Side-chain swaps in a nanobody designed against a bacterial DUF4258 protein

The target, a DUF4258 domain-containing protein: MAKIGWIEKIRHGFEADSVLYTRHAKIEMETEEFGRIFDNEVYEAVCKGEVIEEYPDDRPYPSVLILGMTTIARPLHIVCAYNADEDMAIVITVYQPDPELWIDFKRRKRS

The starting nanobody: DVQLQASGGGSVQAGGSLRLSCVASQNIEDFWFVGWYRQVPGSQRERVALIADTKIKYAGSVEGRFTISRDNAKNSIYLQMNNLKPEDSAVYYCRAVNYSDYWGQGTQVTVSS

Co-folded model of the target and the binder:
Amino acid sequence: MAKIGWIEKIRHGFEADSVLYTRHAKIEMETEEFGRIFDNEVYEAVCKGEVIEEYPDDRPYPSVLILGMTTIARPLHIVCAYNADEDMAIVITVYQPDPELWIDFKRRKRS
Amino acid sequence: DVQLQASGGGSVQAGGSLRLSCVASQNIEDFWFVGWYRQVPGSQRERVALIADTKIKYAGSVEGRFTISRDNAKNSIYLQMNNLKPEDSAVYYCRAVNYSDYWGQGTQVTVSS
Repeated sequence: MAKIGWIEKIRHGFEADSVLYTRHAKIEMETEEFGRIFDNEVYEAVCKGEVIEEYPDDRPYPSVLILGMTTIARPLHIVCAYNADEDMAIVITVYQPDPELWIDFKRRKRS
Repeated sequence: DVQLQASGGGSVQAGGSLRLSCVASQNIEDFWFVGWYRQVPGSQRERVALIADTKIKYAGSVEGRFTISRDNAKNSIYLQMNNLKPEDSAVYYCRAVNYSDYWGQGTQVTVSS
């Protein structure tokens, strides 16, 4: 399920302050339906979160979906790629998972 | 399809300055990041400078001497290179990245002592 090494490299990027937020991700964080998401919340979620989906065919970099809880137990979904050449995490998408669409924030519901 | 056209290279004496430009065929705000890379023959391309909405990164060897910037109205990315050294001689490439990876054609910078 989780790809070994990717989450650790992504966490290293965050710990080393080697993280890029795409414009798309920043807009999503500002407009999040369940309340604005701040950079520190993304950090908290990535550091303790788990990979729940992998996207190995994403271009230009493979990416993963991380589920993490902030220190106040706010669930976040973070799509993050890793740029190995720059030793850099790239935050592509950030949102709070809707409990109407997700079971335990991990598994997609079907309608 | 995105096209990046790099320009501004040339020959200069050590201590001199050059300004590189890169014009994109679409709005540069659509990219995750943009940057400048350089390559000398026989070596891998190395990142010189990189800019996104949240961060700017420089190679340690150019920090304090080079400045990356962008002008969204002109779809342009710039590299201001001051206090140039012979070891800065290389082909400089601009790069733009979103769901695809785009490179300019390169522009030669030659710094003589």

The site on the target combines strand residues (V19, L20, Y21, N83, M88, I90, I92), helix residues (R23, K26, E86) and loop residues (D17, S18, T22, D58 to Y61). Both chains are numbered sequentially, without an antibody numbering scheme. Every structure and binding effect here is computed from modeled interfaces; none is measured. Each round is compared with the parent sequence, the best design so far, and only improvements carry forward.

The first round is R95I, in the binder's CDR3 loop, where arginine hydrogen-bonds to target Y61. If you make this swap, predicted binding drops sharply. The variant has no reliable placement on the target. Isoleucine's side chain cannot hydrogen-bond, which may explain the loss.

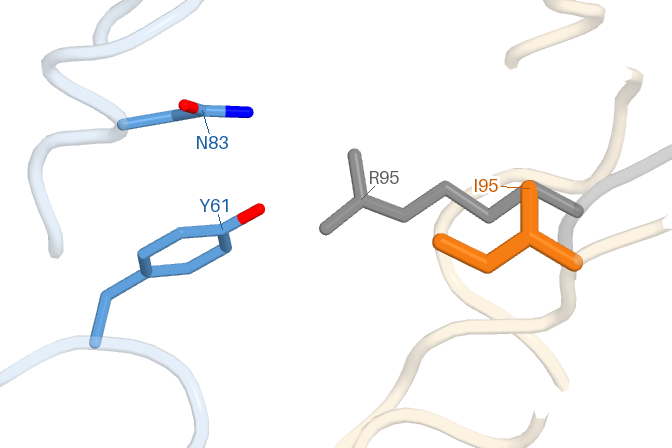
R95I near target Y61 and N83, with the old side chain gray, the new one orange and target residues blue. Dashes in these pictures mark polar contacts in a single prediction; the discussion ignores those that don't recur across predictions.

W32V changes a CDR1 tryptophan that rests against target T22, P60, I90 and I92. Put simply, the binder is predicted to stick much less tightly. Its position becomes uncertain, probably because valine is too small to cover this largely nonpolar patch.

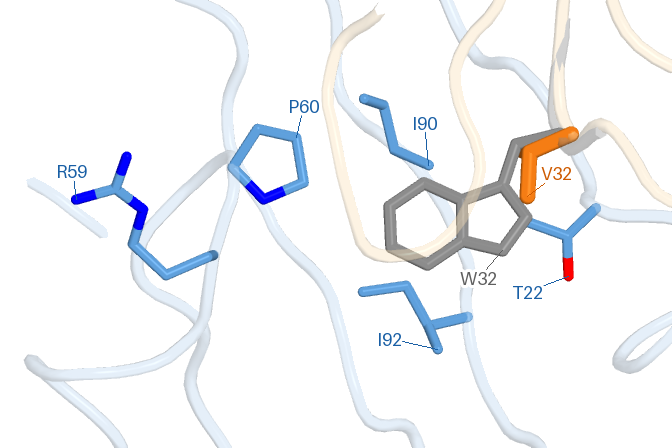
W32V laid onto the parent's pose, with target T22, R59, P60, I90 and I92.

In L50W/Y99F, the CDR2 leucine grazes target E86, and the CDR3 tyrosine grazes target R59 and P60. When the pair is modeled, the complex is strongly destabilized. No dependable arrangement emerges. Added bulk at 50, the missing hydroxyl at 99, or both could be responsible.

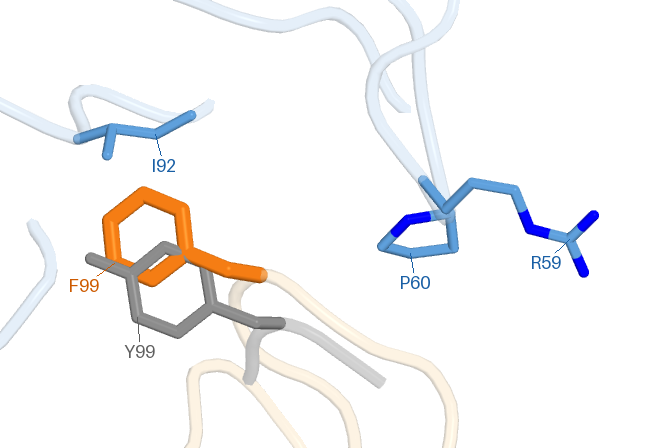
Y99F with target R59, P60 and I92.

A52P replaces a CDR2 alanine in slight contact with target L20. With this swap, predicted binding goes down. The model cannot settle on a binding geometry, perhaps because proline restricts the backbone and distorts CDR2.

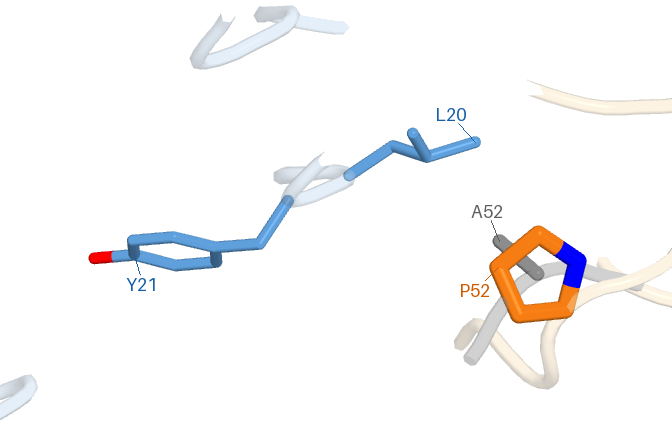
A52P with target L20 and Y21.

E29W changes a CDR1 glutamate that lies against target R23 and forms a salt bridge with it. The swap is expected to make the binder stick less tightly. The docking is uncertain, but tryptophan has no negative charge, and losing the salt bridge is a plausible cost.

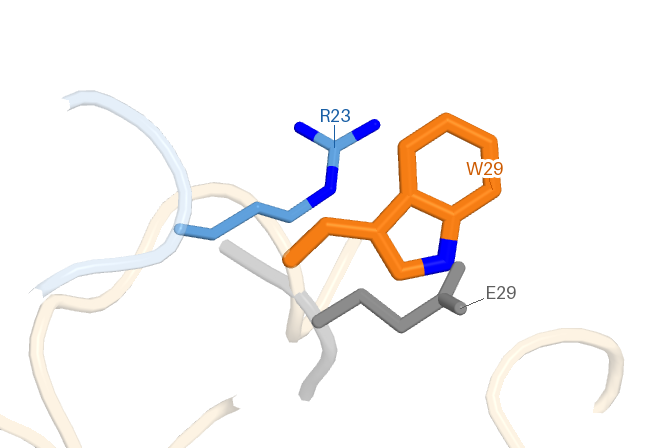
E29W with target R23.

S100L alters a CDR3 serine that just brushes target P60. The modeled complex is destabilized and has no well-defined arrangement. So faint a contact explains little; leucine may be too bulky for this part of the loop.

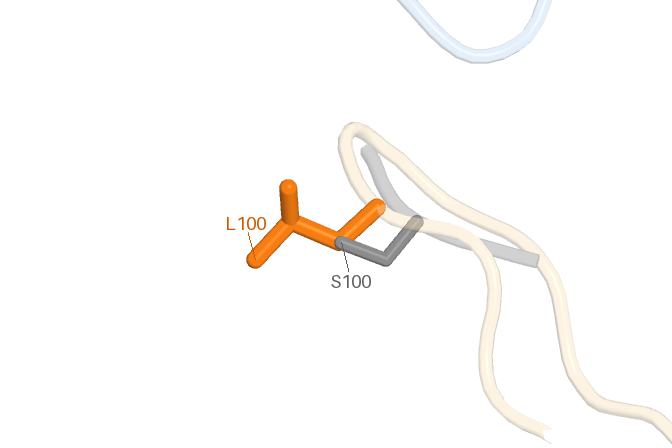
S100L, with no target residue close enough to draw.

L50D returns to the binder leucine at the edge of target E86. If you make this swap, computed binding falls. No trustworthy placement results. Aspartate would put a negative charge near the target's glutamate, so repulsion is a reasonable guess.

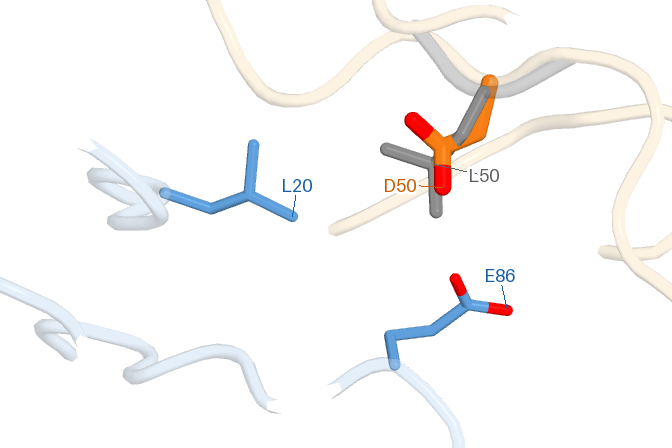
L50D laid onto the parent's pose, with target L20 and E86.

F33L changes the CDR1 phenylalanine that sits against target L20. Put simply, the predicted grip is far weaker. The binder's orientation is unresolved. Leucine is also hydrophobic, which suggests that the ring's size and flat shape matter.

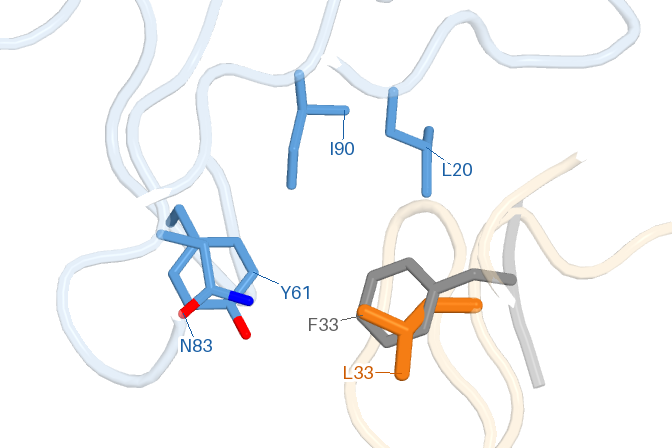
F33L with target L20, Y61, N83 and I90.

D53R replaces a CDR2 aspartate that has no consistent contact with the target. When it is modeled, the complex is greatly destabilized. No convincing fit appears, and lost contacts cannot explain why. Arginine may be repelled by the nearby positive charges of target R23 and K26.

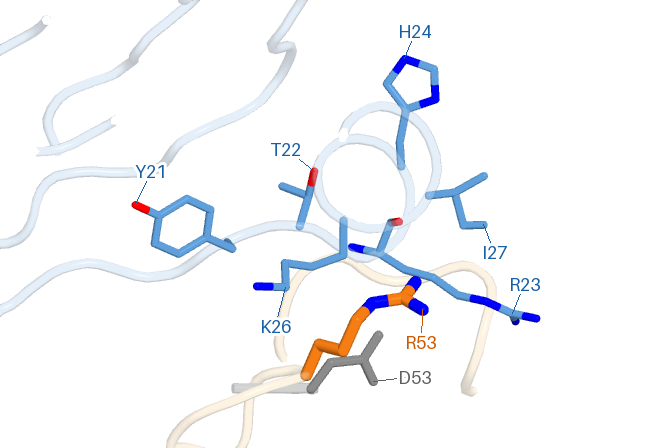
D53R laid onto the parent's pose, with target Y21, T22, R23, H24, K26 and I27.

Y99I changes, on its own, the binder tyrosine that skims target R59 and P60. With this swap, predicted binding falls steeply. The complex is poorly defined. The light contacts do not account for such a drop, though tyrosine may help shape CDR3.

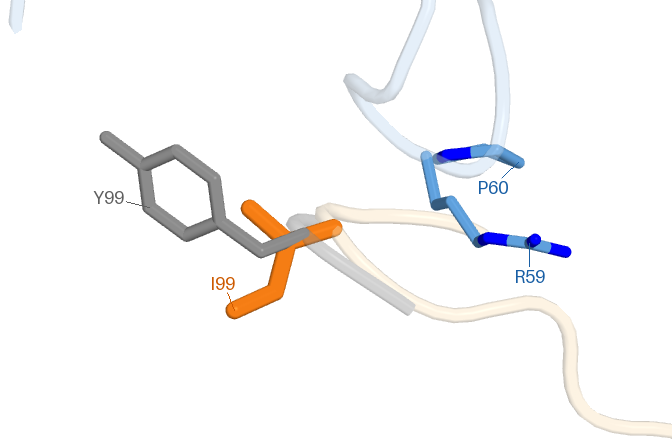
Y99I with target R59 and P60.

N98D/S100G changes two CDR3 residues: the asparagine brushes target R59 and P60, and the serine brushes P60. Together, the swaps are predicted to make the binder stick much more tightly, and this becomes the parent sequence. The new residues make the same faint contacts, leaving the gain unexplained. Aspartate might attract target R59, or glycine might ease a turn in the loop, but neither swap can be credited alone.

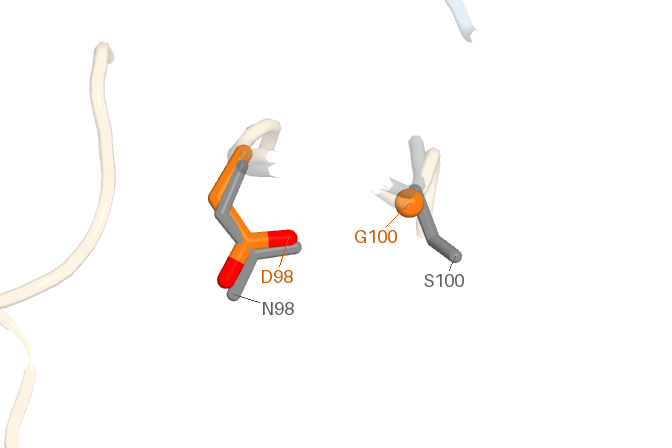
N98D/S100G, with no target residue close enough to draw.

D53Y revisits the CDR2 aspartate, which in this parent lightly touches target L20 and Y21. When the swap is modeled, the complex is stabilized, and it carries forward. The tyrosine lies against target T22, R23 and K26. Binder T54 gains a hydrogen bond to the backbone of target Y21, while binder E29 and F33 pick up packing against target R23 and L20, respectively. In exchange, binder W32 leaves target P60, and binder K55 loses its salt bridge to target D17 and its hydrogen bond to the backbone of target V19. A neutral ring can probably nestle against the long arginine and lysine side chains without the repulsion suspected for D53R.

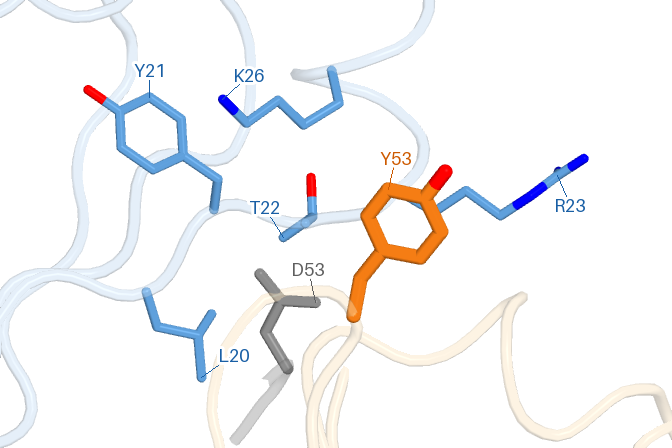
D53Y with target L20, Y21, T22, R23 and K26.

A52G changes the CDR2 alanine, now pressed against target L20. If you make this swap, predicted binding goes up, and the variant becomes the parent sequence. Glycine scarcely reaches target L20, but binder K55 now packs against it. Removing the methyl group may make room for the lysine or give CDR2 a freedom that proline would deny.

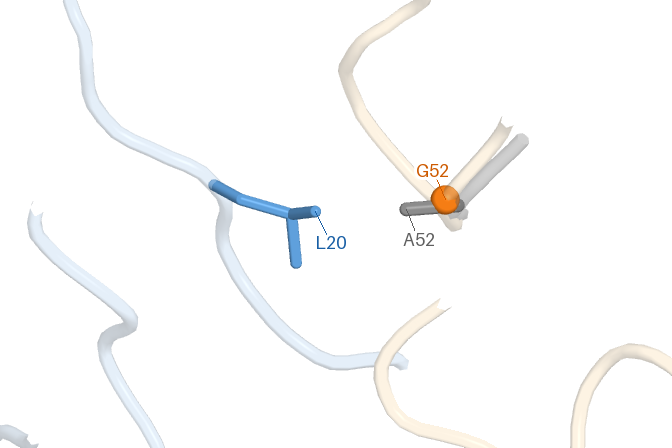
A52G with target L20.

L50Y replaces the CDR2 leucine, which by now rests on target E86. The binder is predicted to stick far less tightly. Tyrosine contacts both E86 and M88 of the target, but binder K55 loses its packing on target L20. The larger ring may crowd its neighbors, so an added contact need not be a benefit.

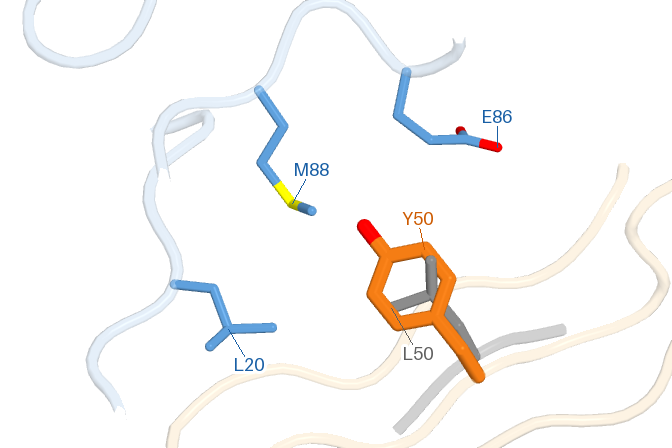
L50Y with target L20, E86 and M88.

F33A removes the CDR1 ring, which in this parent meets target L20, Y61 and I90. The modeled complex is severely destabilized, with no credible binding geometry. As with leucine, the smaller side chain probably leaves this hydrophobic surface underfilled.

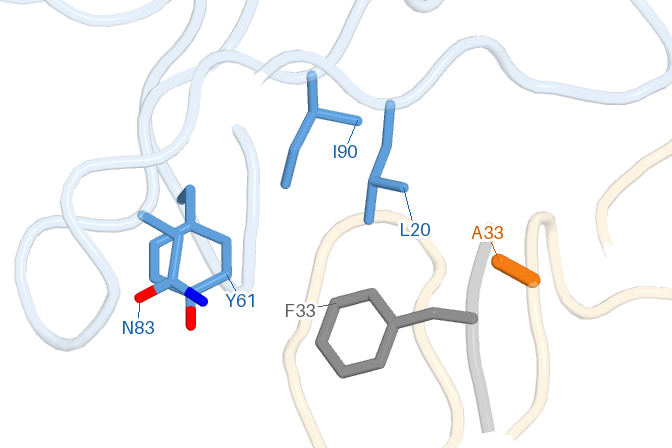
F33A with target L20, Y61, N83 and I90.

Y53R/T54I changes two CDR2 neighbors. The tyrosine lies against target T22, R23 and K26; the threonine packs against target Y21 and K26 and hydrogen-bonds to the Y21 backbone. If you make both swaps, predicted binding drops sharply. The placement is unreliable. Arginine may again meet like charges, and isoleucine lacks threonine's hydroxyl, but their effects cannot be separated.

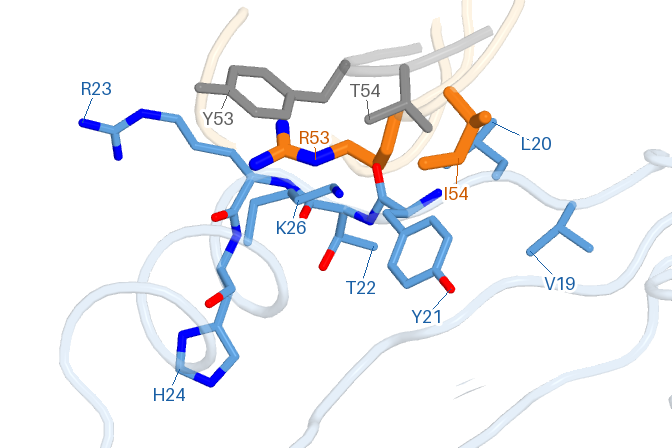
Y53R/T54I laid onto the parent's pose, with target V19 through H24 and K26.

The best design overall carries A52G/D53Y/N98D/S100G. It has a confidently modeled interface and is predicted to bind far better than the starting nanobody.

Its sequence: DVQLQASGGGSVQAGGSLRLSCVASQNIEDFWFVGWYRQVPGSQRERVALIGYTKIKYAGSVEGRFTISRDNAKNSIYLQMNNLKPEDSAVYYCRAVDYGDYWGQGTQVTVSS

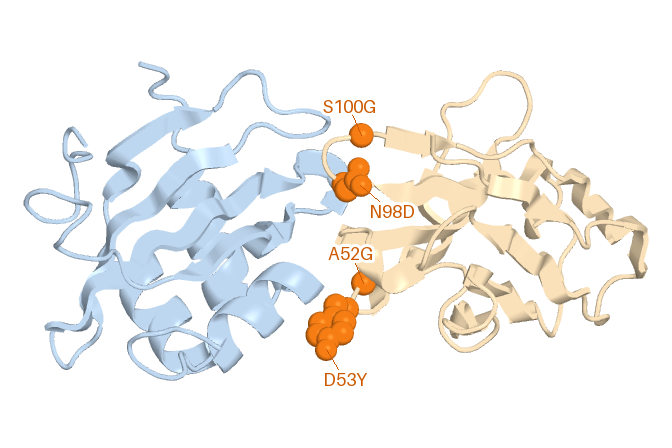
The final complex, with the target pale blue, the binder pale orange and the side chains that differ from the start as orange spheres.

For this target, the predictions favor large aromatic side chains on its mostly nonpolar surface: binder W32 on target T22, I90 and I92, and binder F33 on target L20, Y61 and I90. Around target R23 and K26, they favor glutamate at binder position 29 and tyrosine at 53, with T54 alongside, bonding to the backbone of target Y21. The final model also pairs target E86 with binder R47 and K57, sets binder K55 against target L20 and the D17 backbone, and places binder V97 and D101 on target P60, though none of these binder residues is varied.

Elsewhere in the binder, the predictions favor leucine at 50, glycine at 52, and aspartate at 98 together with glycine at 100. They also favor keeping R95 and Y99, even though neither is a prominent contact in the final model. They argue against shrinking the CDR1 aromatics, removing the charge at 29, putting an acid or a large ring at 50, and introducing proline at 52, arginine at 53 or leucine at 100.